# Designing a minibinder against RNA polymerase subunit sigma-24

The target, RNA polymerase subunit sigma-24 from Bacteroidota: MNHKLQHITEAGLLALYYKERDNVYVGELLSRYTLRLLGVCMKYLKDEDDARDMVQQVFEKVLAELGKYEIDNFGGWLYRIAQNACISQIRAQKQFVAEEYLVYVPADVEPDTRQFWEKEQQHERLQLALEQLKPDQKICVSLFFLQKMSYQQIAEMHQYDIKEVKSYIQNGKRNLRLIMEQMEQAENVRK

The starting design, a 64-residue minibinder: SHELRFLYDTYERFLRKAKRNKNLDLIVATKGFLQALYAQAREAGDTELADRVMALIMEAKRAQ

The predicted pose of the binder on its target:
């Protein structure tokens, strides 16, 4: 039996990979995502073999890029790669066929991971939207909502005025909502 | 199960393409995928699938 890799956390597998550079650790890590990524790719590509080929391309990119940085949010990074690759393939397919309206219906993923896949997609949307905020807004929104810090703590940590912190959080929350709505609308255009 | 056989087809496809493209990193990673699948097949009592997965593991080892 190959040992105890199945019991090692994602963070632990990444640490072992960076220390030893053995792709067996990345293999175990990626195996935990395979069905979820197939579900994501099936949503866009609607073909099992195309989805398998896309997941393989994503894993090839992960193997090429993972050694260059340490990744804090591996799942979010992985889903962004998969989504961008699927979008690029749809655009390339559109250029090779006659112009017509694409009928995009979210495929029901028959594996029992459908609810998890939708939750993971929302999490990725949030992370991508946070990266689009102005730096001060991103800082204050992240510390307030994700780290549960008070306005006073944020102001002391970053040497902001309390009124600035309130403004960054209020404006950042509004902008985050708008950005996430735009991202959802862009995904729906592929219908 | 259906999910385990879907994964088998997926990893067999990965291995075939990684071998054609001489992508050694993906061959090693696919061996890891197959080792996890082997454990799942054993736990499910699907000895036929476990044997097929072991054959792919050995193929991946030879391709390294």

The site is mostly helical. The target offers a nonpolar surface that includes L30, L35, L38, V55, F59 and L63, along with polar side chains such as N23, T34 and Q56 and the charged D49, R52, D53 and E60. The binder meets it with helices 1 and 2.

Every structure and binding outcome here is a computational prediction, and none comes from an assay. Each mutant is built from, and compared with, the working design, meaning the best sequence up to that point.

1. The Y11F mutant shows greatly reduced predicted binding. Y11, on binder helix 1, rests against target T34 and forms a hydrogen bond with it. Phenylalanine keeps the ring and the packing, but it has no hydroxyl and the bond disappears. Since the side chains differ only in that group, the hydrogen bond is the likely reason tyrosine matters here. The working design keeps Y11.

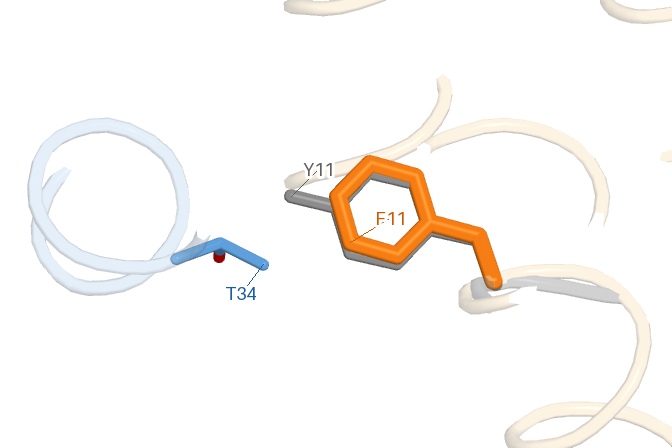
Y11F beside target T34, with the old binder laid onto the new pose, the old side chain in gray, the new one in orange and the target in blue. Here and below, any dashes link polar atoms that lie close in one sampled model; the text goes by what most predictions agree on, which may be fewer bonds.

2. Compared with the working design, the binder carrying L26R shows a large loss of predicted affinity. L26, on helix 2, lies against target Q56, E60 and L63. With arginine there, the binder cannot be placed reliably. A positive charge might seem a good partner for E60, but the result suggests that nonpolar packing counts for more at this spot.

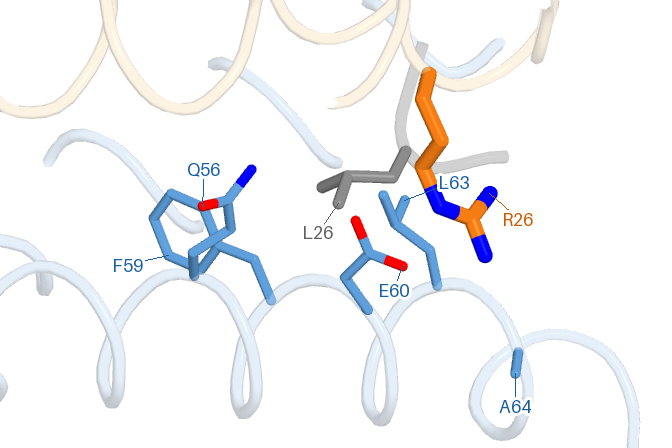
L26R with target Q56, F59, E60, L63 and A64.

3. D9E is predicted to leave binding about as it is. D9, on helix 1, only grazes target R52, while the longer glutamate reaches it and forms a salt bridge. The new pairing brings no clear benefit, perhaps because it only repays the cost of drawing charged groups away from water. D9 stays.

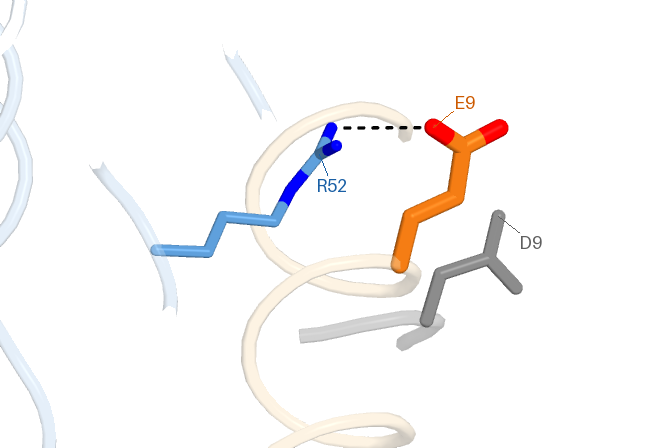
D9E next to target R52.

4. The Y11E mutant shows sharply reduced binding in the model. Glutamate takes the place of the tyrosine that packs against and hydrogen-bonds to target T34, and no dependable bound arrangement emerges. Taken with Y11F, this suggests that neither a ring alone nor a polar, charged tip can stand in for tyrosine.

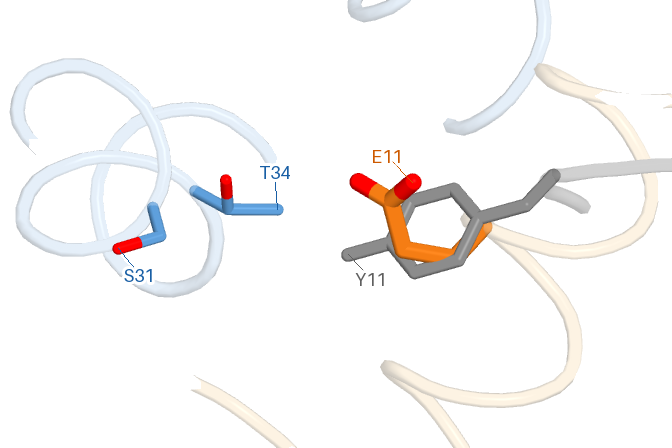
Y11E with target S31 and T34.

5. Relative to the working design, the binder carrying F6D loses predicted affinity. F6, on helix 1, packs against target L38, E48 and R52, whereas aspartate merely brushes R52. Over on helix 2, binder V28 also loses touch with target N23, and binder A29 with target L63. A short, charged side chain is probably a poor match for this partly nonpolar patch, even with an arginine nearby.

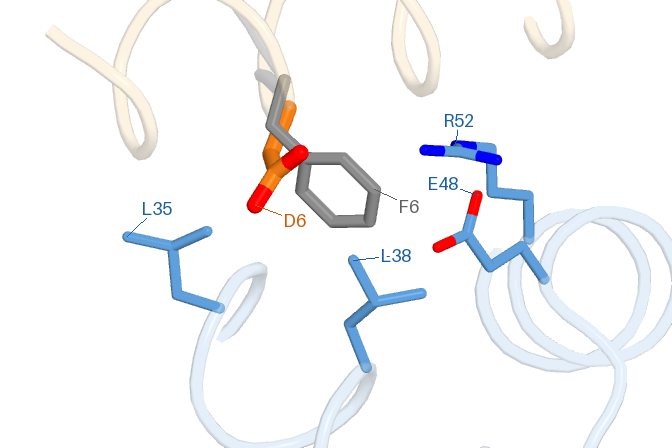
F6D among target L35, L38, E48 and R52.

6. T10Q+A29H is predicted to weaken binding severely. On helix 1, T10 packs against target R52 and hydrogen-bonds to it, and on helix 2, A29 sits against target L63. The double mutant yields no trustworthy model of the complex. Both replacements add bulk where a small residue already touches the target, so crowding is plausible, but either or both could be responsible. The starting sequence remains the working design.

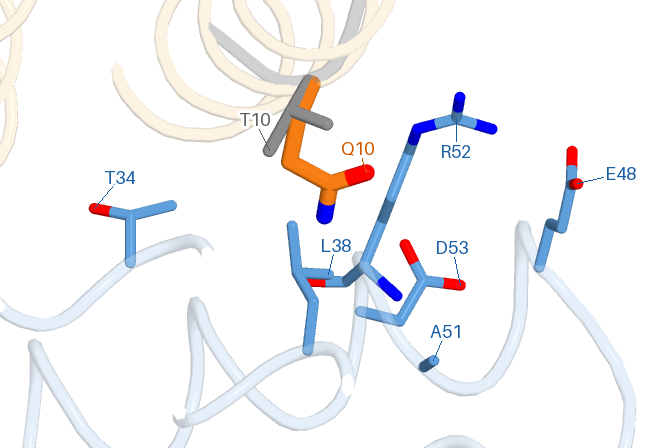
T10Q, with the mutant laid onto the earlier design's pose, among target residues including T34, L38 and R52.

7. The F6A+L26M mutant shows improved predicted binding. Alanine gives up the ring's packing against target L38, E48 and R52, and only skims L35 and R52. At binder position 26, leucine's contacts with target Q56, E60 and L63 give way to methionine's with F59 and E60, while binder V28 loses its contact with target N23. Flexible methionine may settle well against the F59 ring, but the replacements arrive together and neither can claim the gain alone. Both enter the working design.

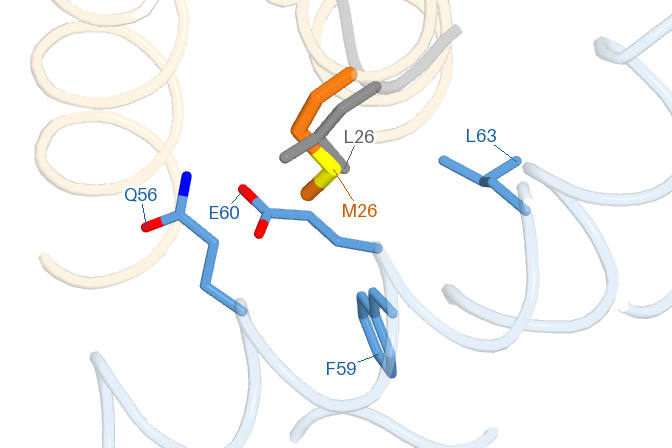
L26M with target Q56, F59, E60 and L63.

8. Compared with this new working design, the binder carrying A6I gains predicted affinity. Where alanine hardly reaches the target, isoleucine packs against its L35, F116 and W117. The branched hydrocarbon probably helps by covering nonpolar surface that alanine leaves open, a reading that also fits the poor showing of aspartate here. I6 is carried forward.

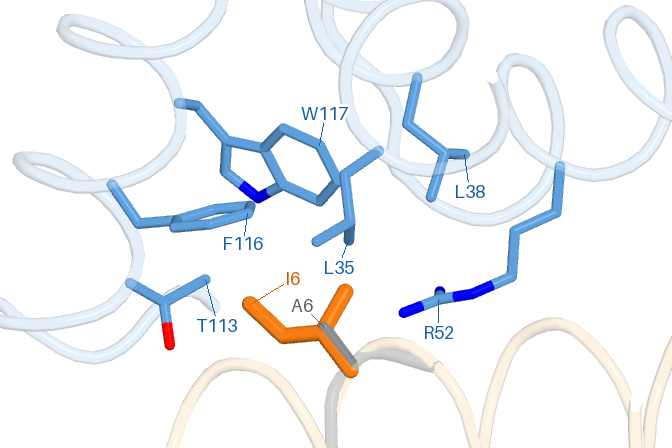
A6I, with the old binder laid onto the new pose, among target residues including L35, F116 and W117.

9. H2R+N23H leaves predicted binding essentially as it is. Binder H2, near the start of helix 1, rests on target T113, while arginine makes only glancing contact with D112 and T113. In a binder loop, N23 scarcely reaches target E60, and histidine packs against it. The changes may offset each other, or both positions may matter little. Neither is kept.

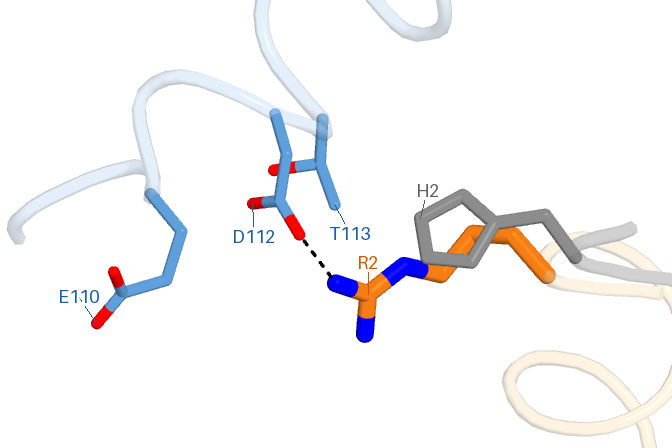
H2R near target E110, D112 and T113.

10. The F14I mutant shows about the same predicted binding. F14, on helix 1, packs against target V55, Q56 and F59, with a backbone hydrogen bond to Q56. Isoleucine retains only the packing with Q56 and F59, and the binder shifts. Its M26 picks up target L63 and its V28 picks up target N23 and V24, while its R13 and F33 stop packing against target D49 and L30, respectively. The gains and losses appear to balance, and F14 stays.

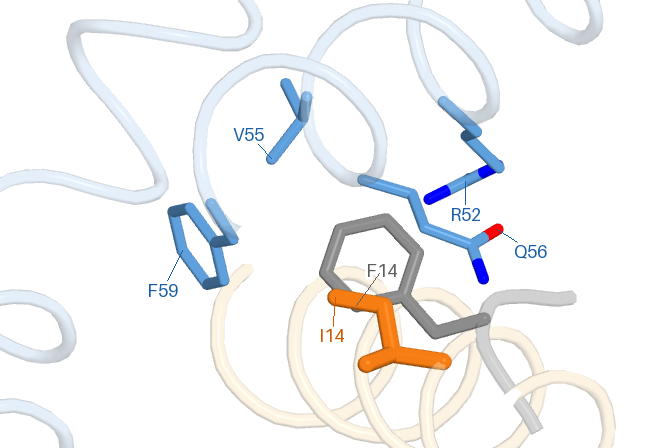
F14I with target R52, V55, Q56 and F59.

11. Against the working design, the binder carrying I6V+K17I shows no real change in predicted affinity. Valine touches the same target residues as I6, namely L35, F116 and W117. Further along helix 1, isoleucine lies against target Q56 just as K17 does. The preserved packing probably explains the tie, and the working design keeps I6 and K17.

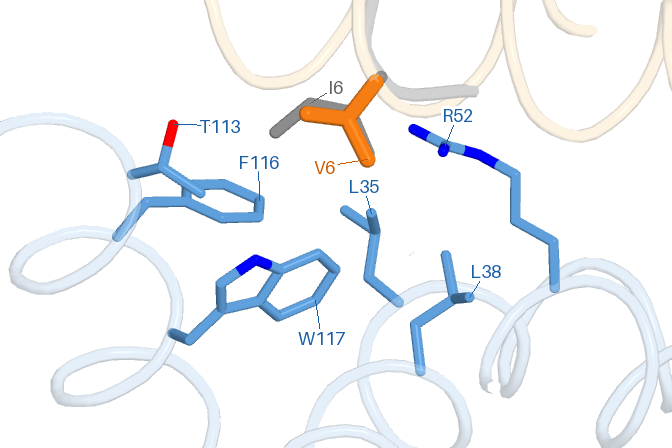
I6V among target residues including L35, F116 and W117.

12. F33M is predicted to strengthen binding. At this helix 2 position, methionine meets the same target residues as phenylalanine: G27, L30, S31 and F59. The differences appear elsewhere on the helix, where binder D25 gains a hydrogen bond to target N23, binder V28 packs against that same asparagine, and binder M26 reaches target L63. Removing the bulky, rigid ring may let the whole helix sit more snugly. M33 joins the working design.

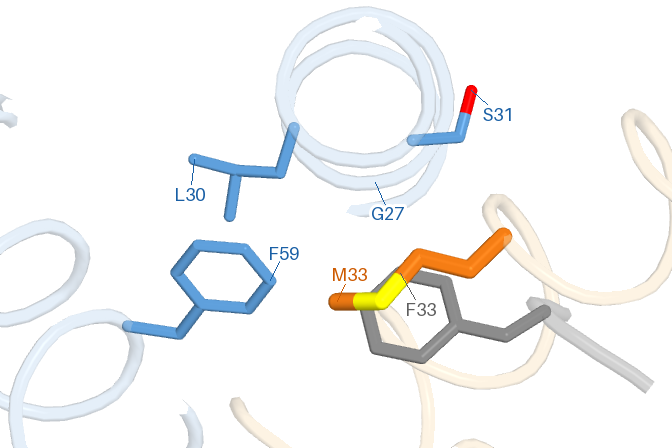
F33M with target G27, L30, S31 and F59.

13. The V28S+M33L mutant shows essentially unchanged binding in the model. On helix 2, V28 packs against target N23 and V24, while serine only brushes those residues and D22. Leucine keeps methionine's contacts with target G27, L30, S31 and F59, and binder Y38 gains a contact with target M1. Leucine seems a workable substitute, though it is seen only in this pairing. Neither replacement is carried forward.

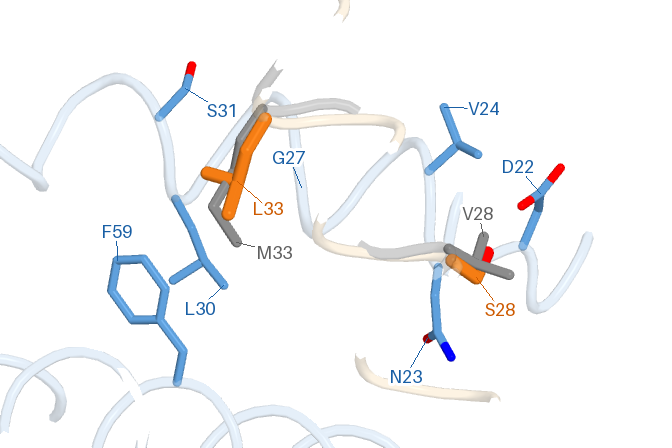
V28S+M33L with target D22, N23, V24, G27, L30, S31 and F59.

14. Compared with the working design, the binder carrying K17Y has about the same predicted affinity. Tyrosine leans on target Q56, as lysine does here and as isoleucine does in the earlier double mutant. That such different side chains serve suggests a tolerant position. K17 stays.

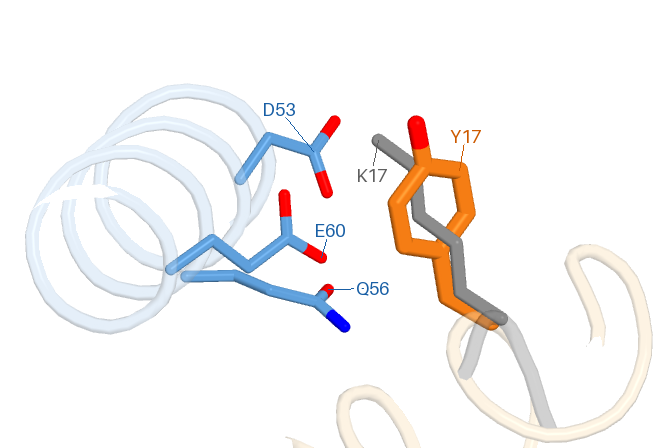
K17Y near target D53, Q56 and E60.

15. M33T is expected to leave binding much as it is. Threonine still packs against target G27 and S31 but lacks methionine's contacts with L30 and F59. Losing them costs little, which supports the idea that the gain from F33M owes more to shedding the ring than to anything special about methionine. The working design retains M33.

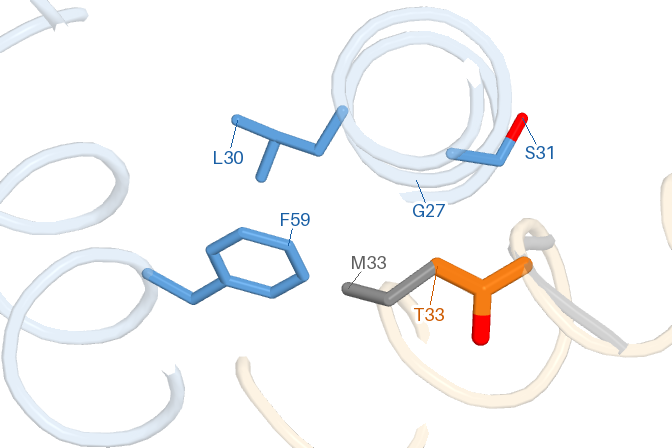
M33T with target G27, L30, S31 and F59.

16. The V28N mutant shows no appreciable change in predicted binding. Asparagine keeps valine's contact with target N23, drops the one with V24, and adds a hydrogen bond to D22 in a target loop. Trading nonpolar packing for a polar bond appears to be an even exchange here, and V28 stays.

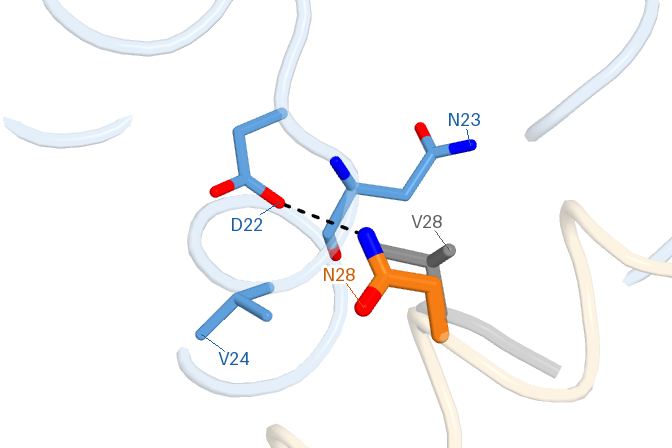
V28N beside target D22, N23 and V24.

17. Relative to the working design, the binder carrying L7V+R13N shows little change in computed affinity. On helix 1, L7 packs against target T34 and L35, while valine reaches only L35. Binder R13 packs against target D49 and R52 and forms salt bridges with D49 and D53, whereas asparagine just grazes R52, D53 and Q56. The contacts do not explain why so much can be lost at so little cost. Neither replacement is kept.

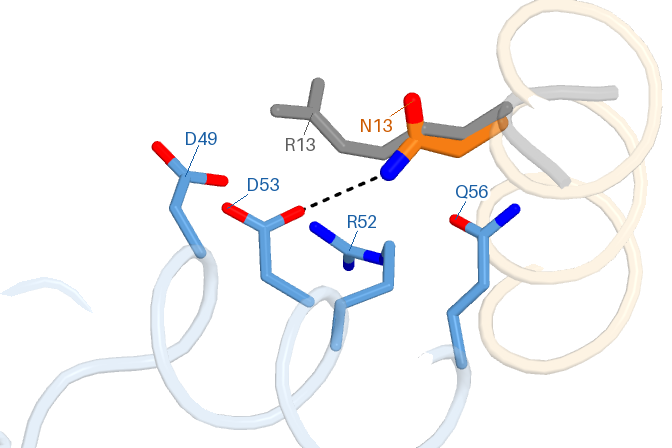
R13N with target D49, R52, D53 and Q56.

The best design overall is the one from mutant 12, which differs from the start by F6I+L26M+F33M. It is predicted to bind far better than the starting design, and its interface is modelled with confidence.

Its sequence: SHELRILYDTYERFLRKAKRNKNLDMIVATKGMLQALYAQAREAGDTELADRVMALIMEAKRAQ

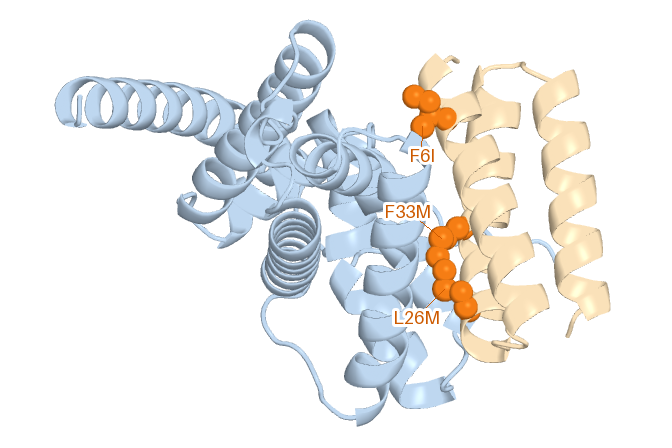
The whole final complex, with the target in pale blue, the binder in pale orange and the side chains that differ from the start as orange spheres.

So what does this target want from a binder? On helix 1, the predictions favor tyrosine at position 11, where it both packs against and hydrogen-bonds to target T34. At position 6 they favor a branched nonpolar side chain against target L35: isoleucine improves on alanine, and valine holds level in a double mutant. The best design also keeps T10 hydrogen-bonded to target R52, and a nonpolar residue at position 14 against target Q56 and F59, where phenylalanine and isoleucine do about equally well.

On helix 2, the predictions favor a nonpolar side chain at position 26, facing target F59, E60 and L63. The best design uses methionine, although its benefit is never seen in isolation. Position 33, over target G27 and S31, does better with something less bulky than phenylalanine: methionine, threonine or, in a double mutant, leucine. A small alanine remains at position 29, against target L63.

The predictions argue against phenylalanine or glutamate at binder position 11, aspartate at 6, arginine at 26, and the combination T10Q+A29H. Binder positions 9, 17 and 28 tolerate the replacements tried, as do 2, 7, 13 and 23 within double mutants. Neither adding a salt bridge to target R52 nor losing those to D49 and D53 noticeably moves predicted binding, so the priorities appear to be well-fitted nonpolar packing and the tyrosine hydrogen bond to target T34.